Shaping a minibinder against a ring-hydroxylating oxygenase

Let's begin with an arginine. It sits in a helix on our target, the alpha subunit of an aromatic ring-hydroxylating oxygenase from Pseudomonadota, and offers a positive charge at the end of a long, flexible arm. Loops and strands make up most of the remaining site.

Here is the target: MLHETQVALAKRIFALIDERGTDMSDSCSSNPVSAYNCAAVLKQERRRLFTDRPVLITASCQVKSPGDYLTDDRCGVPILLVRNRDGILNAFANVCRHRGARLANGCGRDATAFVCPYHGWGYNLDGKLRLLAPRGAFPGLECEHTDLVCLPVAERHGLVWVLPKPGGTIDEETLLPGLDDEIASYSLADFTHFGTRALEKRLNWKLAVDTFLESWHIDKLHKATINPIFLPGIGLVDTFGDNMRLTFPRRSIVDMRSQPEQSWDLLRHTLVVYVLFPNTLLNWQGRHFEIWRMFPADDKDPDNCVAEASLYPPTPIHTEQARAHWTRNFDLLMDVVEKEDFDLAEQIQRGFHSRMQENITFGRHEPALAYYHERLRMALTPA

And here is our starting minibinder, 65 residues long: MTFEEVKEKYLKAKARFYKMLAELRKVAQGALNKEQLPIMDEYNAIDIEYLKAKAEYEKRKGRRR

Predicted starting complex, target first:
Amino acid sequence: MLHETQVALAKRIFALIDERGTDMSDSCSSNPVSAYNCAAVLKQERRRLFTDRPVLITASCQVKSPGDYLTDDRCGVPILLVRNRDGILNAFANVCRHRGARLANGCGRDATAFVCPYHGWGYNLDGKLRLLAPRGAFPGLECEHTDLVCLPVAERHGLVWVLPKPGGTIDEETLLPGLDDEIASYSLADFTHFGTRALEKRLNWKLAVDTFLESWHIDKLHKATINPIFLPGIGLVDTFGDNMRLTFPRRSIVDMRSQPEQSWDLLRHTLVVYVLFPNTLLNWQGRHFEIWRMFPADDKDPDNCVAEASLYPPTPIHTEQARAHWTRNFDLLMDVVEKEDFDLAEQIQRGFHSRMQENITFGRHEPALAYYHERLRMALTPA
Amino acid sequence: MTFEEVKEKYLKAKARFYKMLAELRKVAQGALNKEQLPIMDEYNAIDIEYLKAKAEYEKRKGRRR
Repeated sequence: MLHETQVALAKRIFALIDERGTDMSDSCSSNPVSAYNCAAVLKQERRRLFTDRPVLITASCQVKSPGDYLTDDRCGVPILLVRNRDGILNAFANVCRHRGARLANGCGRDATAFVCPYHGWGYNLDGKLRLLAPRGAFPGLECEHTDLVCLPVAERHGLVWVLPKPGGTIDEETLLPGLDDEIASYSLADFTHFGTRALEKRLNWKLAVDTFLESWHIDKLHKATINPIFLPGIGLVDTFGDNMRLTFPRRSIVDMRSQPEQSWDLLRHTLVVYVLFPNTLLNWQGRHFEIWRMFPADDKDPDNCVAEASLYPPTPIHTEQARAHWTRNFDLLMDVVEKEDFDLAEQIQRGFHSRMQENITFGRHEPALAYYHERLRMALTPA
Repeated sequence: MTFEEVKEKYLKAKARFYKMLAELRKVAQGALNKEQLPIMDEYNAIDIEYLKAKAEYEKRKGRRR
């Protein structure tokens, strides 16, 4: 984030503190409960949000070197992401062209090829078939039937998207509209992937996203954990097409105010949440990033969610003391979000099935929720 | 080369191929590391040699009919 932007946001925050206010919409709005519990909505989302649109997979620092790879099964298409010998990032369907077995699981480094565990078909890092076992049993095979199915991939400002649709294209200019320079300023490629963890919860994936879109619950749900750190009920909301930037001040920001404006470092005194539509939260936590990716857990039950979190320290981890520090940080993150946010969200999801409420209400002080669900409705409307 | 020499070359190539295929199946699955790459390259060379020897043998065998 450029210093000029940091100063502008700090001034907006100080005005809100003085007025005891927050960013507000013009009116309250409603959202139908069916957005969270309808199987027909889930079916549309699988197609329109998780197949027909680019999906953020990871940060570039996780697949930095030639032979680095990962697999991702979250969007309904099994994905193999690998950096080739020339440093080019490739995405494939993780589906052997012989009989459909997976080529690899998990993630790793220093790969030179992938050999199917079923019958030994082997592929190079460009997805080309290089090993037939035995070759004489497969006369007359054409490359379009033997090479891995390519998926469109984009690597931009240290982030990676895949379109899980063969033969499509990614327009990279549409990934971060109005945010390209700001995201570039963080130098995300220089961060370290510490680890990735997942929570399987009985709630709709959008309800998981919703909990990150306002700070009003902090003084109640997070009373002992997060409330001592943050100024609750104060937030900035800025929109960038389908994306948003949410800025939540820490209590420590009041100490920065007395210093010269040139020395202001907003990023040390705020949580910055980049909502990368539809399902990704890129969170600045003062020194490090975390990435949350929310998915439906299956194609049939909208009540099932996978919430995936990845932690990105600013520097390499070379000592046991540093590793222990980031392990405790990650443990705290996962514990607080599950036990204080998502366990309550599971109760909310069960309550939707009672049919006592057809609509939920977003207050004027919740403009990010209103905007997010408006953009979702537009994306689910036929072109 | 005589037909018997072509047949001998074919049978030797066949034996090497099945021996190498068995070795490949023991060690190669999933993501191959740098140490495992040579076995894939060796297998490919032996497989190509076998198919070439088989094709020449079948050609010469057909002329004898």

The arginine is target R135, and the binder's second helix meets it with N44, D47 and L51. The binder's first helix rests against target L131 and P134, while the connecting loop forms backbone hydrogen bonds with target T112, A113 and V115. All the structures and outcomes here come from computational predictions of the interface, not from measurements. We compare each design with the best so far, which I call the parent.

The binder bearing A31→W and D47→Y is predicted to engage the target less tightly than the parent does. In the parent, loop residue A31 nestles against target Y69 and F114, and D47 forms a salt bridge with R135 and a hydrogen bond to its backbone. The variant cannot be placed reliably, so crowding by tryptophan and loss of the charge pair are only plausible causes.

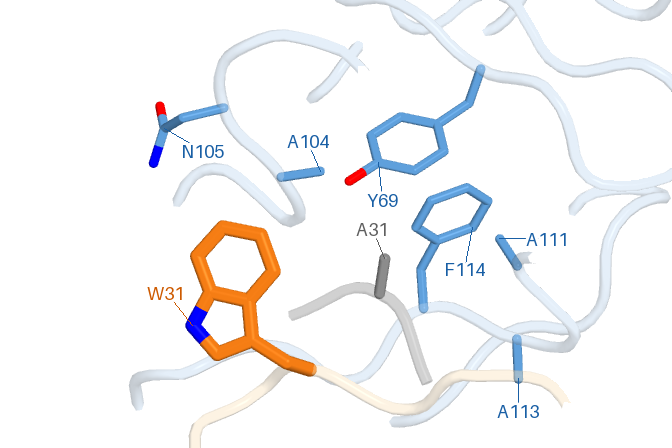
A31→W laid onto the parent's pose near target Y69 and F114, with the old side chain gray, the new one orange and target residues blue. In every panel, a dashed line is a polar contact in that particular model; some don't hold up in repeat predictions, and the text doesn't count them.

The sequence containing Q29→R and L32→Q is modelled to bind with roughly unchanged tightness, so the parent stays. Loop position 29 gives up target P117 and only grazes V115, a residue that binder M40 now also contacts. Glutamine at 32 preserves leucine's backbone bonds to target T112 and A113 and its packing against A113 and V115, which may explain the tolerance.

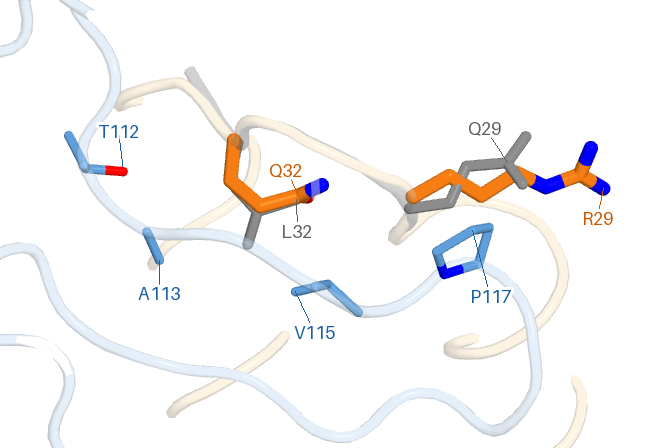
Q29→R and L32→Q beside target T112, A113, V115 and P117.

When you put Q29→M and G30→R into the binder, predicted affinity falls. The parent's Q29 lies against target P117, and G30 pairs its backbone with V115. No dependable pose emerges for this design. Glycine permits backbone shapes that other residues resist, so the loop may need it, though either change could be responsible.

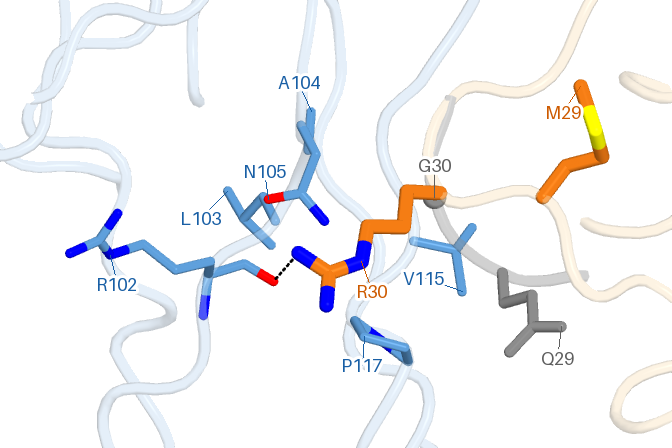
Q29→M and G30→R near target L103, V115 and P117.

With L32→E and N33→D, the computed complex holds together less tightly than the parent's. Both original loop residues hydrogen-bond to target T112 through their backbones, and where their replacements sit is uncertain. Perhaps neighbouring negative charges are costly to draw out of water and against this surface.

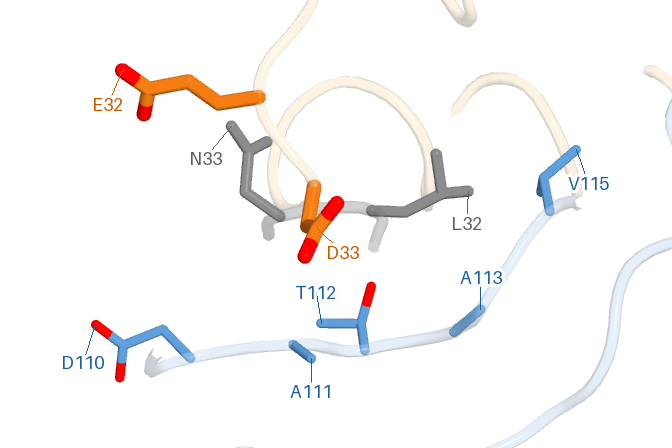
L32→E and N33→D laid onto the parent's pose near target D110, T112 and A113.

For the design with N33→S and D47→V, expected affinity sinks below the parent's. N33 normally bonds to target T112, and valine cannot reproduce D47's salt bridge with R135. There is no trustworthy arrangement to inspect, but both positions have now featured in repeated losses, always alongside another change.

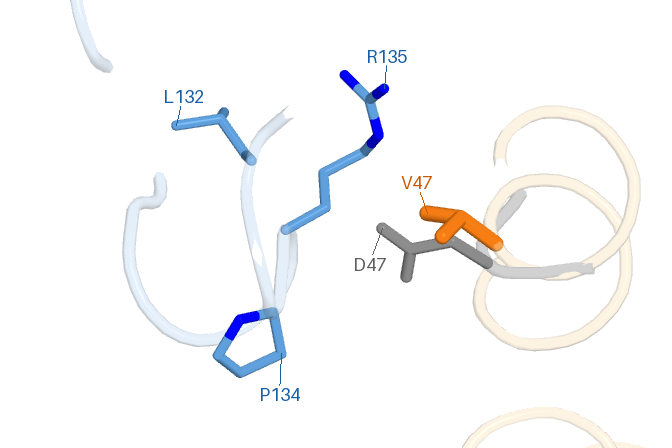
D47→V overlaid on the parent's pose beside target P134 and R135.

It would seem from the prediction that L32→K and L37→M leave affinity lower. In the parent, L32 covers target A113 and V115, while L37, on the second helix, leans on T112. The variant's placement is unresolved. Since glutamine is tolerated at 32, whereas the glutamate and lysine designs both lose, charge there is a reasonable suspect.

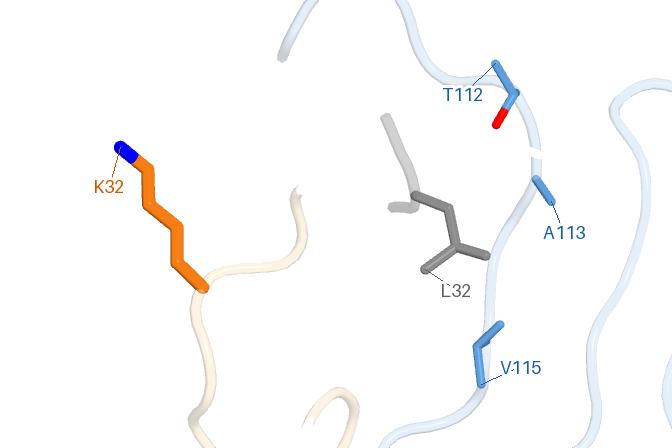
L32→K overlaid on the parent's pose beside target T112, A113 and V115.

The binder bearing Q29→I and L37→F is predicted to hold the target less tightly than the parent does. The parent's contacts with target P117 and T112 would now fall to a branched side chain and a rigid ring. Either might fit awkwardly, but without a reliable pose the contacts cannot tell us.

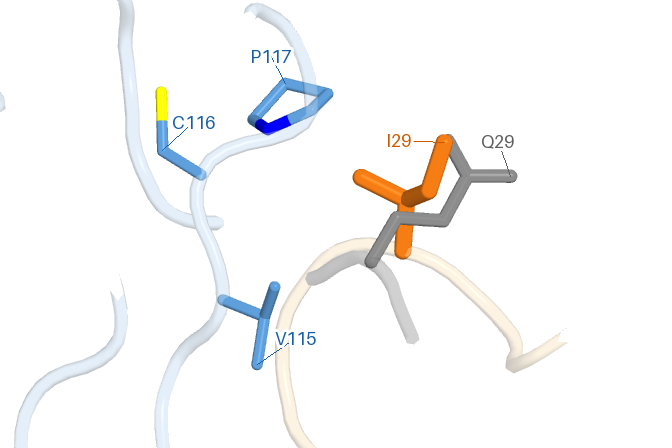
Q29→I beside target V115, C116 and P117.

The sequence containing L37→R and Y43→L is modelled to bind more tightly. Arginine keeps the packing against target T112 and adds a hydrogen bond to its backbone, which the side chains of leucine, methionine and phenylalanine cannot donate. Further along the second helix, leucine at 43 retains target L131 but lets go of A133. Meanwhile, binder R25 reaches target Y118 and H119, binder L24 shifts from L131 to V115, and Q29 leaves P117. The arginine's bond is an attractive explanation, though we cannot separate the changes. Both go into the new parent.

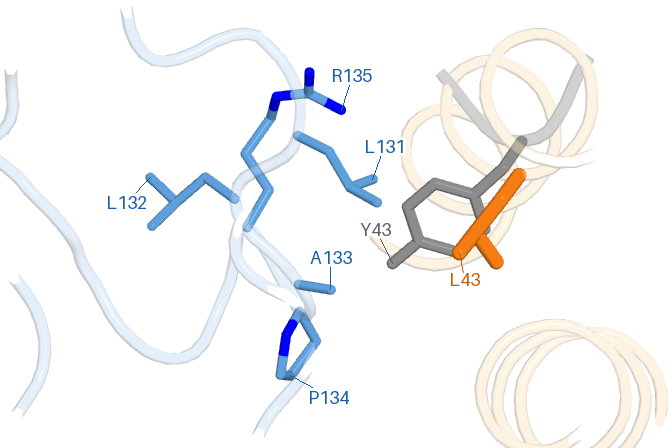
Y43→L beside target L131, A133 and P134.

When you put L24→F and L51→Y into this binder, predicted affinity rises sharply. On the first helix, phenylalanine spans target V115 and L131, where leucine reaches only V115. On the second, tyrosine lies against target R135 and G136, where the parent's leucine merely brushes G136. Binder R37 also gains a hydrogen bond to target N124, and Q29 returns to P117. The broad rings probably cover surface that the leucines leave open. They share the credit, and both are carried forward.

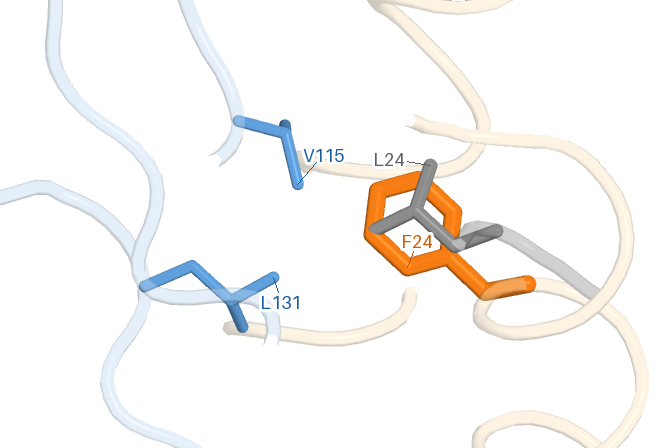
L24→F with target V115 and L131.

The complex with the L21→I and N44→Q design is computed to be looser than the parent's. Isoleucine, on the first helix, makes fuller contact with target A133. The longer amide at 44 trades a hydrogen bond with R135 for one to the backbone of target R130, and binder R37 loses its bond to N124. Those losses may outweigh the added packing.

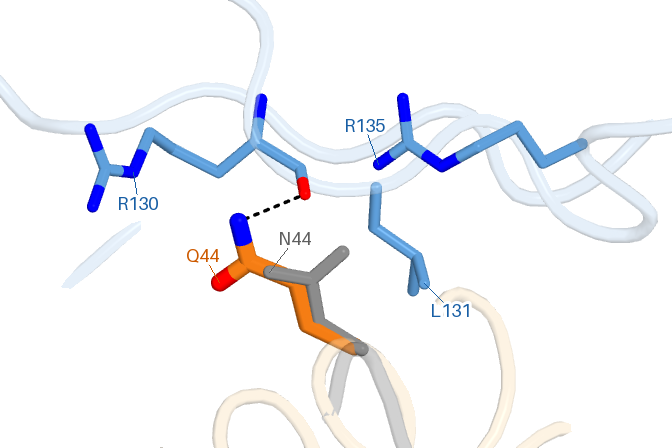
N44→Q among target R130, L131 and R135.

With G30→V and N33→H, expected affinity sinks far below the parent's. Histidine keeps a backbone bond to target T112 and adds packing, including against Y69 and F114. Valine, however, loses glycine's backbone bond to V115, and the binder's hydrogen bonds to target H119 and N124 disappear too. Both designs that replace G30 fare worse, suggesting that the loop depends on glycine, although neither tests it alone.

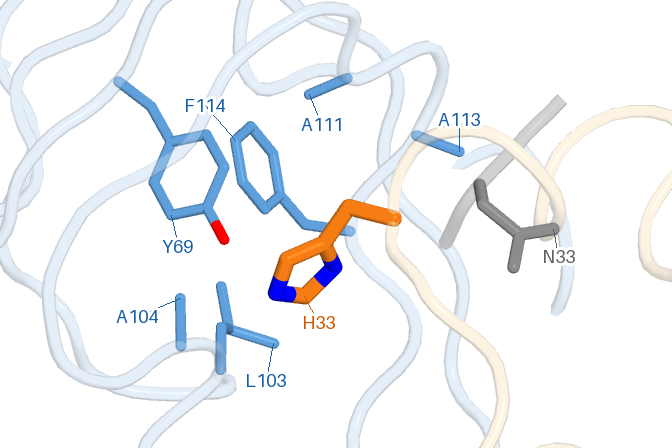
N33→H near target Y69, A104, A111 and F114, with the parent laid onto the new pose.

It would seem that F17→L and R37→Q leave modelled affinity lower. The first helix's F17 rests on target A133 and P134, which leucine only skims. Glutamine still hydrogen-bonds to T112, but lacks arginine's bonds to that residue's backbone and to N124. Binder D47 regains a salt bridge with R135, while D41 loses one with R130. Shorter reach at either changed position could explain the decline.

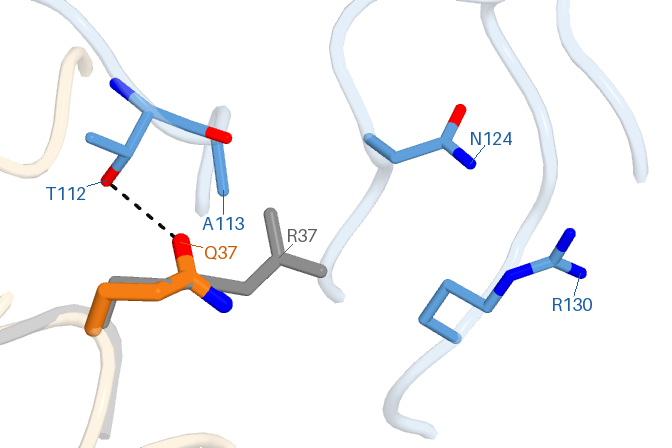
R37→Q among target T112, N124 and R130.

The binder bearing F17→E and L21→T is predicted to engage the target far less tightly than the parent does. Glutamate loses the ring's contact with target P134 and hardly meets A133, and threonine gives up leucine's light touch on A133. The bond from binder R37 to N124 and the salt bridge from D41 to R130 also go. Polar side chains seem poorly suited to this nonpolar patch.

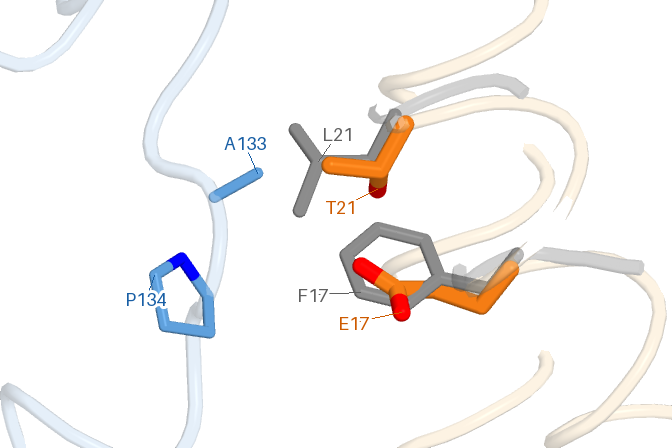
F17→E and L21→T beside target A133 and P134.

Our best design therefore carries L24→F, L37→R, Y43→L and L51→Y, and is predicted to bind far more tightly than the start: MTFEEVKEKYLKAKARFYKMLAEFRKVAQGALNKEQRPIMDELNAIDIEYYKAKAEYEKRKGRRR

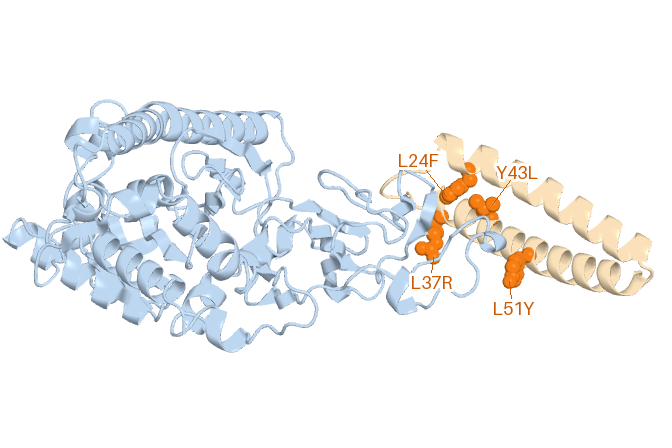
The final complex, with the target pale blue, the binder pale orange and side chains that differ from the start as orange spheres.

So what does this target want? Remembering that the changes come in pairs, the predictions favor aromatic rings on the binder's helices: F17 against target A133 and P134, F24 across V115 and L131, and Y51 over R135 and G136. They favor arginine at binder position 37, reaching target T112 and N124, and accept leucine at 43. In the binder's loop, they favor keeping G30, a small A31, an uncharged residue at 32 and N33, preserving the backbone pairing. They argue against added bulk at 30 or 31, charge at 32, and polar replacements at 17 and 21. And at R135, the target arginine where we began, they favor the binder's short polar partners, N44 and D47.